# Redesigning a minibinder for tubulin-specific chaperone A

The target is tubulin-specific chaperone A from Russulaceae.

Target sequence: MSDSAATRRQLKIKAGVVKRYQKELALYRTEVVENERKLRSFTDTAASTNEGESWDVRNAASLVRESENMVRDTTTRLERAAGELEDLLKSAKRNAELEQDPQLRNAETVLAAVSSA

Starting binder sequence: MSMKEVLIENLIKIIERILEHIRDYLDYVAENGGEIDPDAAENVMDAIGRLARRFSRVFKILKSS

A model of the two together, with the target as the first chain:
Amino acid sequence: MSDSAATRRQLKIKAGVVKRYQKELALYRTEVVENERKLRSFTDTAASTNEGESWDVRNAASLVRESENMVRDTTTRLERAAGELEDLLKSAKRNAELEQDPQLRNAETVLAAVSSA
Amino acid sequence: MSMKEVLIENLIKIIERILEHIRDYLDYVAENGGEIDPDAAENVMDAIGRLARRFSRVFKILKSS
């Protein structure tokens, strides 16, 4: 495999990893919002029925914490993966054979989406 | 919807996400002529592992409710 072909392959793989983490992060952020709504609903129900300790409220709170932990973990993984892709992209831009390569353009697009998030 | 139903819905969604990762990975392998990249495979397996551990934690909440 040529050096340019190897770099092209690595750009594709690392961009895919970044895109996957970005998709996962968006999903977990949506889950936090959904689980917070459920927690509020169960909290309102517990207040209206005068229940001082509600297993439903505690369990809904646990789901919020689970989603928040996933957001935090996925954010860290995304940052690490994006840094690796950025380093590879900088190296790849020094290779004239890759200047117009679609995988180089894709990596730029993927990194731009991460920075704007 | 009861809290138990919420937990079961979440467990089902976790399974669906695991299957999505598997499907996406197999589509990637097919697109690349069946070639297995160790780094791509490891990333997918790590994602599935994290979801399996999440499944276990949510199931423990359901079991205790």
């Amino acid at each position: 495999m040529s050096d340019s072909a190897a770099t092209r392959r690595q750009l594709k793989i690392k961009a895919g990893v970044v895109k996957r983490y970005q998709k996962e992060l968006a999903l977990y952020r949506t889950e936090v919002v959904e689980n917070e709504r459920k927690l509020r609903s169960f909290t309102d129900t517990a207040a209206s029925t005068n229940e001082g300790e509600s297993w439903d409220v505690r369990n809904a709170a646990s789901l919020v914490r689970e989603s928040e932990n996933m957001v935090r973990d996925t954010t860290t993984r995304l940052e690490r993966a994006a840094g690796e892709l950025e380093d590879l992209l900088k190296s790849a831009k020094r290779n004239a054979e890759l200047e117009q390569d679609p995988q180089l353009r894709n990596a730029e697009t993927v990194l731009a989406a991460v920075s704007s998030a | 919807m009861s809290m138990k139903e919420v937990l079961i819905e979440n467990l089902i969604k976790i399974i669906e996400r695991i299957l999505e990762h598997i499907r996406d990975y197999l589509d990637y392998v097919a697109e690349n002529g069946g070639e297995i990249d160790p780094d791509a495979a490891e990333n997918v397996m790590d994602a599935i592992g994290r979801l399996a551990r999440r499944f276990s934690r949510v199931f423990k909440i359901l079991k205790s409710s």

Every structure and every effect on binding described here comes from a computational prediction, and none has been measured.

1. The first mutant carries R17Q, in the binder's first helix. The original arginine lies against target L27 and forms a salt bridge with target E31. Predicted affinity is higher than for the starting design, so this mutant becomes the baseline. Glutamine stays against L27 and trades the salt bridge for a hydrogen bond to target Y28, while binder N43 loses its hydrogen bond to target R20. A shorter, neutral polar side chain may suit this spot better than a long, charged one.

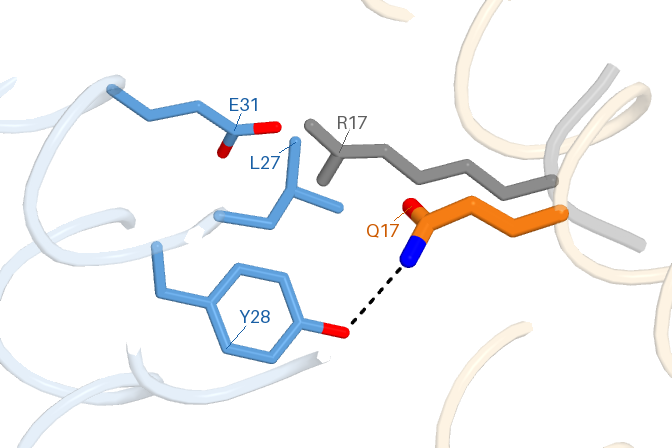
R17Q beside target L27, Y28 and E31, with the old side chain in gray, the new one in orange and target residues in blue. These views use one predicted model apiece and draw its polar contacts as dashes; some don't hold up in repeat predictions, and the text doesn't count them.

2. In M1S+K13R+I36V, the original M1 grazes target F42, K13 grazes target E34, and the loop residue I36 has no lasting contact. The modelled interaction is essentially unchanged, and the baseline stays. R13 forms salt bridges with target E31 and E34, while S1 and V36 behave like their predecessors. The new charge pairs may gain little over the interactions those groups already have with water.

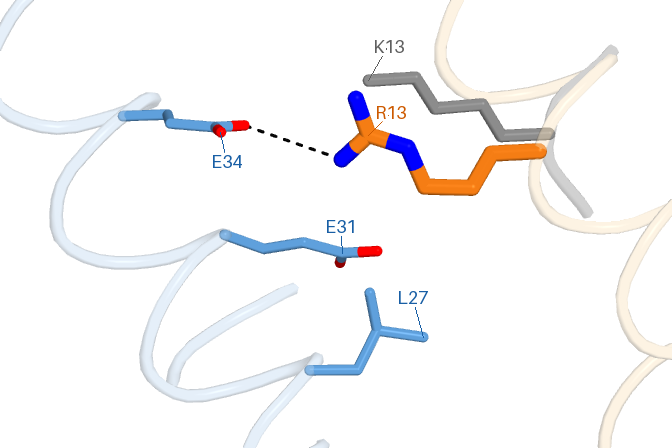
K13R with target L27, E31 and E34.

3. L7M replaces a first-helix leucine that rests against target L63. The calculation has no clear preference, so leucine is retained. Methionine makes no consistent contact with the target, which suggests that this particular hydrophobic contact contributes only modestly.

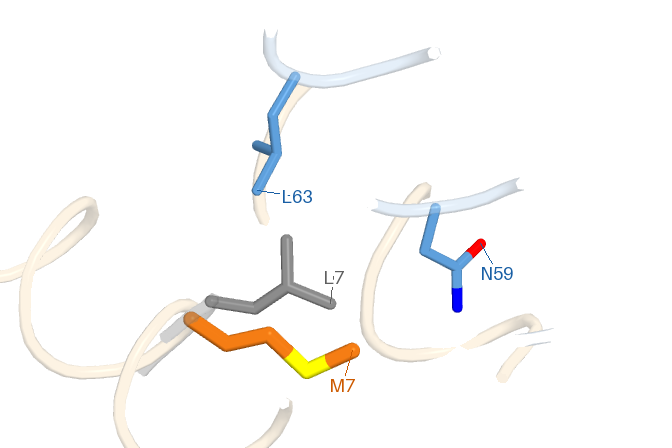
L7M near target N59 and L63.

4. R57D reverses a charge in the second helix, where the arginine lies along target E66 and forms a salt bridge with it. The substitution is expected to reduce affinity sharply and is dropped. Aspartate puts a negative charge close to E66, and a new contact between binder S65 and target W55 does not compensate. The likely cause is that an attraction has become a repulsion, with the arginine's packing lost as well.

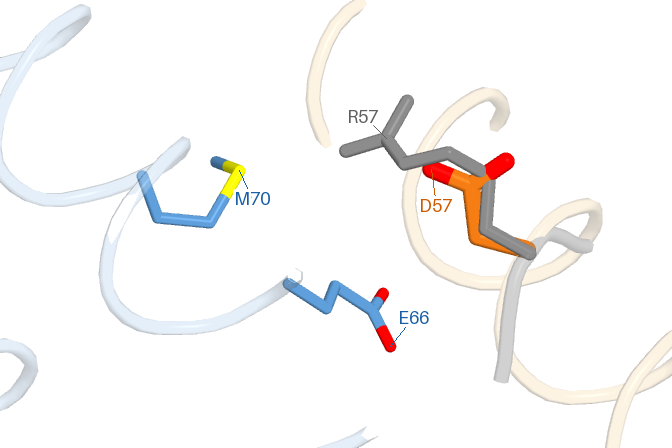
R57D with target E66 and M70.

5. E9W+E20Q+R50Y alters both helices. Binder E9 only brushes target K38, E20 forms a salt bridge with target K23, and R50 hydrogen-bonds to target Y21 while lying against the similarly charged target R77. The modelled interaction gets weaker, and the baseline stands. The binder adopts a different pose, with W9 and Q20 out of regular contact. Y50 now sits among target Y28, E66, S67 and M70 and hydrogen-bonds to target E31. The lost K23 salt bridge or the rearrangement around the tyrosine could be responsible, but their effects cannot be separated.

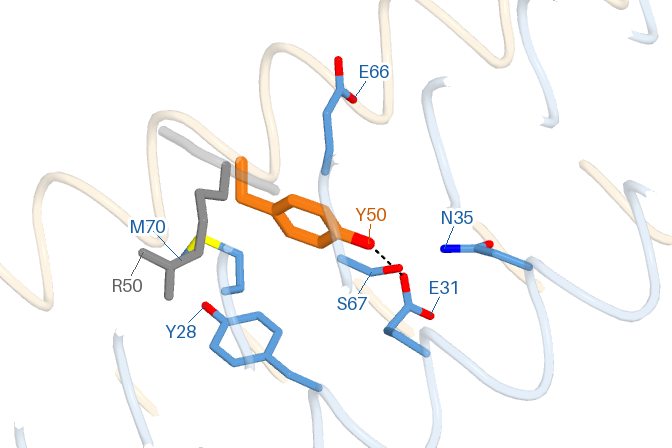
R50Y, with the old binder laid onto the new pose, among target Y28, E31, N35, E66, S67 and M70.

6. Next comes H21I+D37K+R57Y. Binder H21 touches target R20 and hydrogen-bonds to target E24, the loop residue D37 pairs with target R9 beside I13, and R57 pairs with target E66. The calculation strongly disfavors this combination, which is set aside. I21 hardly reaches R20 and E24, K37 brings a positive charge near R9, and Y57 touches E66 without a salt bridge. Binder Q17 also leaves target L27 and Y28 for E31. Each substitution removes a complementary polar interaction, so all three may share in the loss.

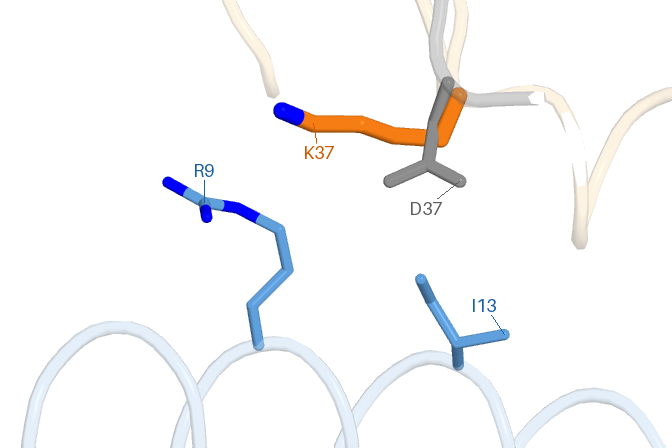
D37K next to target R9 and I13.

7. I61L changes the branching of a side chain near the end of the second helix, where isoleucine contacts target N59 and S62. Predicted affinity is about the same, and isoleucine stays. Leucine keeps only the S62 contact. Elsewhere, binder M3 and L7 gain contact with target W55, while the losses include binder R54's salt bridge to target E66 and binder D39's hydrogen bond to target Q10. These changes may roughly cancel.

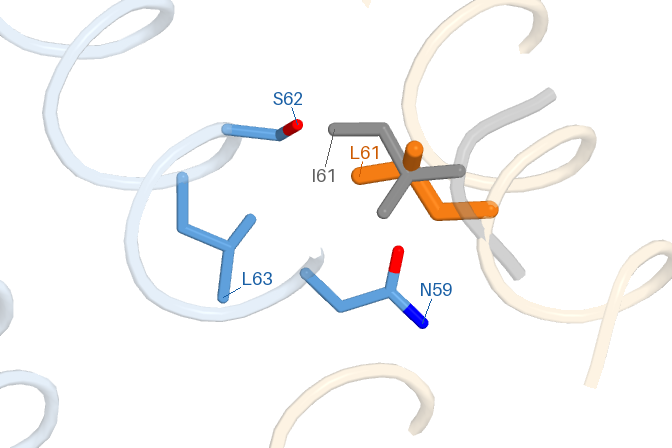
I61L with target N59, S62 and L63.

8. L7E+Q17R+R50Y replaces the leucine beside target L63, the glutamine that meets target L27 and Y28, and the arginine next to target Y21 and R77. Predicted affinity is far lower, so none of these is kept. In a different pose, E7 forms a salt bridge with target K38, and R17 touches L27 without bonding to Y28. Y50 lodges against target Y28, E66 and S67 and hydrogen-bonds to target E31 and N35. Both mutants containing R50Y dock differently from the baseline, hinting that tyrosine encourages a less favorable arrangement, although it has other substitutions alongside it each time.

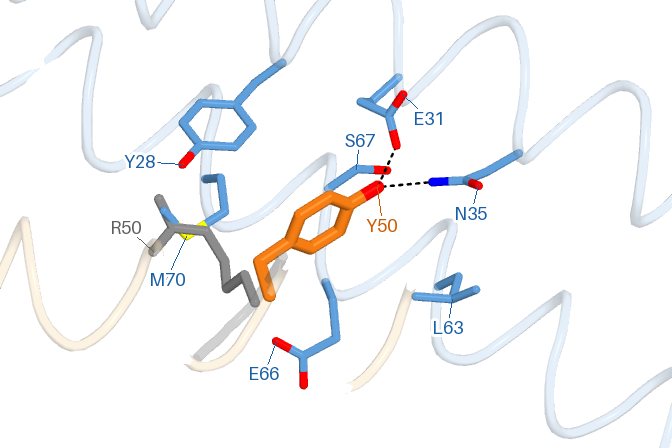
R50Y, with the old binder superimposed on the new pose, near target Y28, E31, N35, L63, E66, S67 and M70.

9. N10Q+N43E+S65D spans most of the binder. N10 in the first helix contacts target L63, N43 in the second contacts target V17, and the terminal S65 just reaches target N59. The modelled interaction gets stronger, and all three substitutions join R17Q in the new baseline. Q10 hydrogen-bonds to target E31, E43 remains against V17, and D65 skims target W55 and R58. Glutamine's longer reach may help, as may the added negative charge in the general vicinity of target R20 and R58. No new salt bridge appears, however, and no single substitution can take the credit.

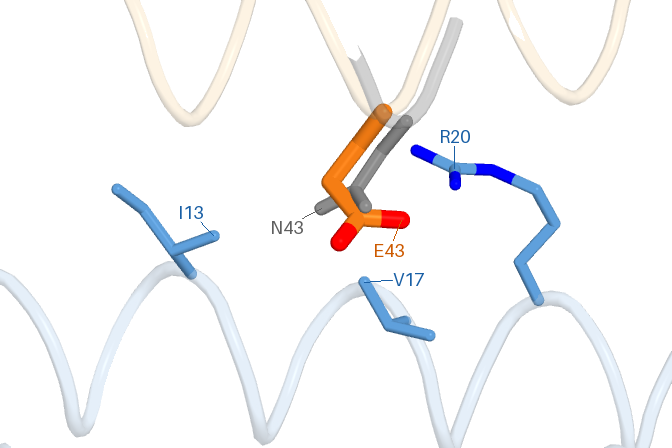
N43E with target I13, V17 and R20.

10. R54H changes a second-helix arginine that lies against target Y28 and M70 and forms salt bridges with target E31 and E66. The mutant is heavily disfavored by the calculation, and arginine remains. Histidine touches and hydrogen-bonds to Y28, but the salt bridges and the M70 contact disappear. The pose shifts, bringing binder K13 and I14 against target L27 and breaking the hydrogen bonds from binder Q10 and Q17. Histidine, shorter and usually neutral, probably cannot span the two glutamates as arginine does.

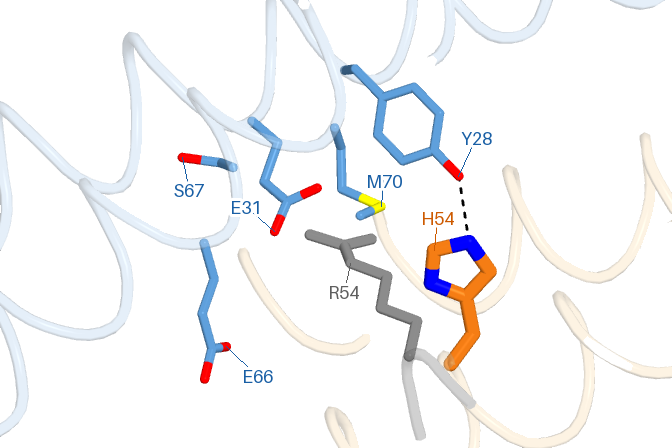
R54H among target Y28, E31, E66, S67 and M70.

11. K4R+R50E+R54H replaces a lysine that touches target W55, the arginine beside target Y21 and R77, and the arginine linking target E31 and E66. The modelled interaction gets much weaker, leaving the baseline in place. The binder docks differently, with R4 and E50 making no lasting contact and H54 lying against target E24 and Y28, hydrogen-bonded to E24. Because R54H causes a large predicted loss alone, it could be enough to explain this one, and the result says little about its companions.

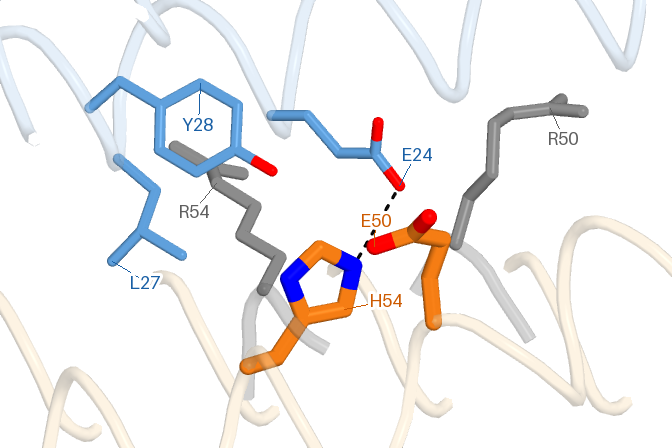
R54H and R50E, with the old binder laid onto the new pose, near target E24, L27 and Y28.

12. In M1S+K4R+D46K, the original M1 has glancing contact with target F42, K4 leans on target W55, and D46 in the second helix has no regular partner. Predicted affinity holds level, and the substitutions are not adopted. S1 still grazes F42, while neither R4 nor K46 engages the target. Binder D65 settles against W55, so either it makes up for the lysine or that contact matters little.

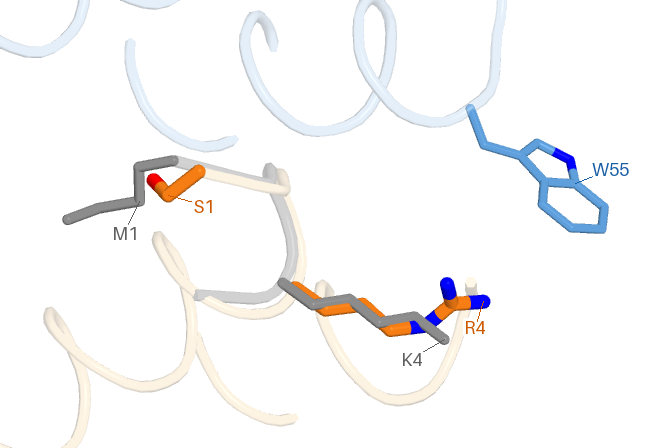
K4R and M1S, shown with target W55.

13. D46K+R50E+K60A lies entirely in the second helix. D46 and K60 have no consistent target contacts, whereas R50 hydrogen-bonds to target Y21 and sits close to the positive target R77. No real change in affinity is expected, and the baseline is kept. E50 preserves the Y21 hydrogen bond and forms a salt bridge with R77, while binder Q17 loses contact with target L27. Replacing like charges with opposite ones looks attractive, but the benefit may be small here or offset by the other changes.

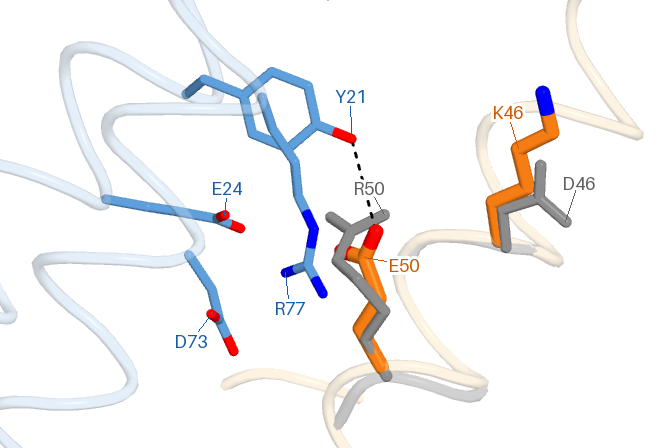
R50E and D46K with target Y21, E24, D73 and R77.

14. R53E reverses the charge of a second-helix residue that has no persistent contact with the target. The calculation rates it about equal to the baseline, which remains as it is. E53 also stays clear of the target, while binder D46 gains a salt bridge to target R77 and binder Q17 loses contact with target L27. Position 53 probably tolerates the swap because, unlike its neighbor R54, it lies outside the interface.

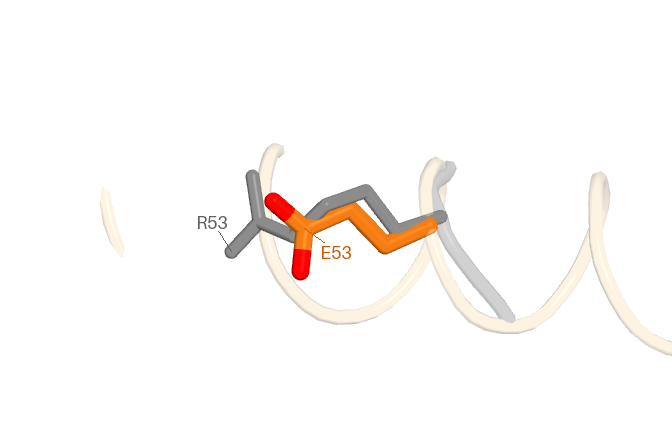
R53E, with no target residue close enough to be drawn.

15. Q10N+E20L+R50I changes the glutamine bonded to target E31, the glutamate paired with target K23, and the arginine bonded to target Y21. Together they are expected to reduce affinity greatly, and the mutant is discarded. N10 still hydrogen-bonds to E31 and adds a bond to target N35. L20, however, only brushes target R20, and I50 touches target R77 without bonding to Y21. Binder Q17 also loses its hydrogen bond to target Y28. Placing hydrocarbon side chains opposite polar partners is a plausible cause, though none of the three substitutions is isolated.

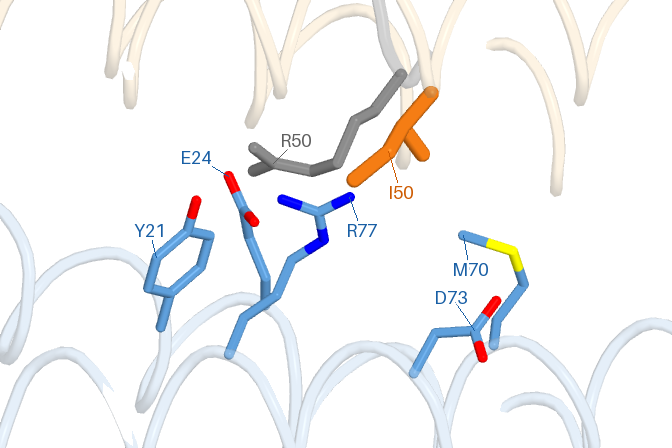
R50I with target Y21, E24, M70, D73 and R77.

16. D46K on its own changes a second-helix aspartate that has no stable target contact in the baseline. The modelled interaction is neither clearly stronger nor weaker, so aspartate stays. Lysine finds no partner either. Together with the two earlier mutants containing D46K, this suggests that the charge at position 46 matters little.

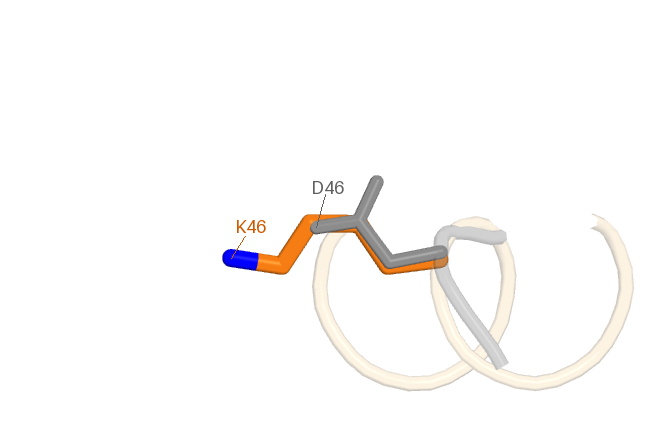
D46K, with no target residue near enough to show.

The best design overall is mutant 9, which carries N10Q+R17Q+N43E+S65D relative to the starting binder. Its predicted affinity is far higher than at the start, and its interface is modelled with confidence.

Final binder sequence: MSMKEVLIEQLIKIIEQILEHIRDYLDYVAENGGEIDPDAAEEVMDAIGRLARRFSRVFKILKSD

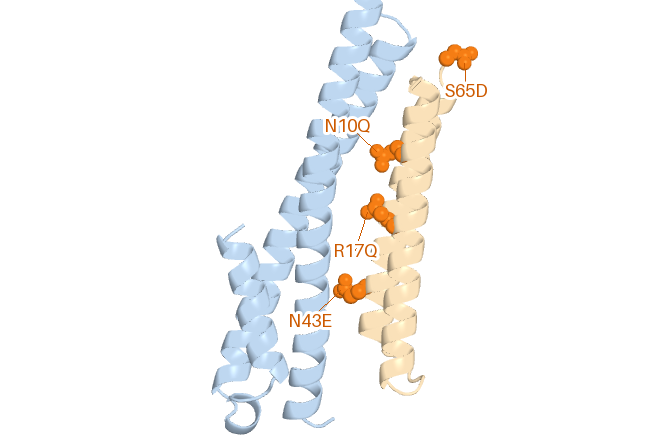
The whole final complex, with the target in pale blue, the binder in pale orange and side chains that differ from the start as orange spheres.

The predictions favor a binder that matches this target's pattern of charged and polar groups. The clearest requirements are binder R54 and R57, whose long, positive side chains reach target E66 and, for R54, target E31 as well. Histidine at 54 or aspartate at 57 is enough to cause a large predicted loss. At binder position 17, glutamine bonded to target Y28 is preferred to arginine, while binder Q10, E43 and D65 are favored as a group.

Combined substitutions give less direct support for keeping acidic side chains at binder positions 20 and 37, opposite target K23 and R9, and a hydrogen-bonding residue at 21 for target E24. Binder position 50 appears to accept either arginine or glutamate, both of which bond to target Y21. Binder M3 nestles among target F42, W55 and L63, although its importance is untested.

The calculations argue against placing like charges beside target E66 or R9, and against combinations that swap these polar contacts for hydrophobic or aromatic side chains, including tyrosine or isoleucine at binder position 50. Conservative hydrophobic swaps at 7 and 61, and charge reversals outside the interface at 46 and 53, are tolerated but bring no predicted gain.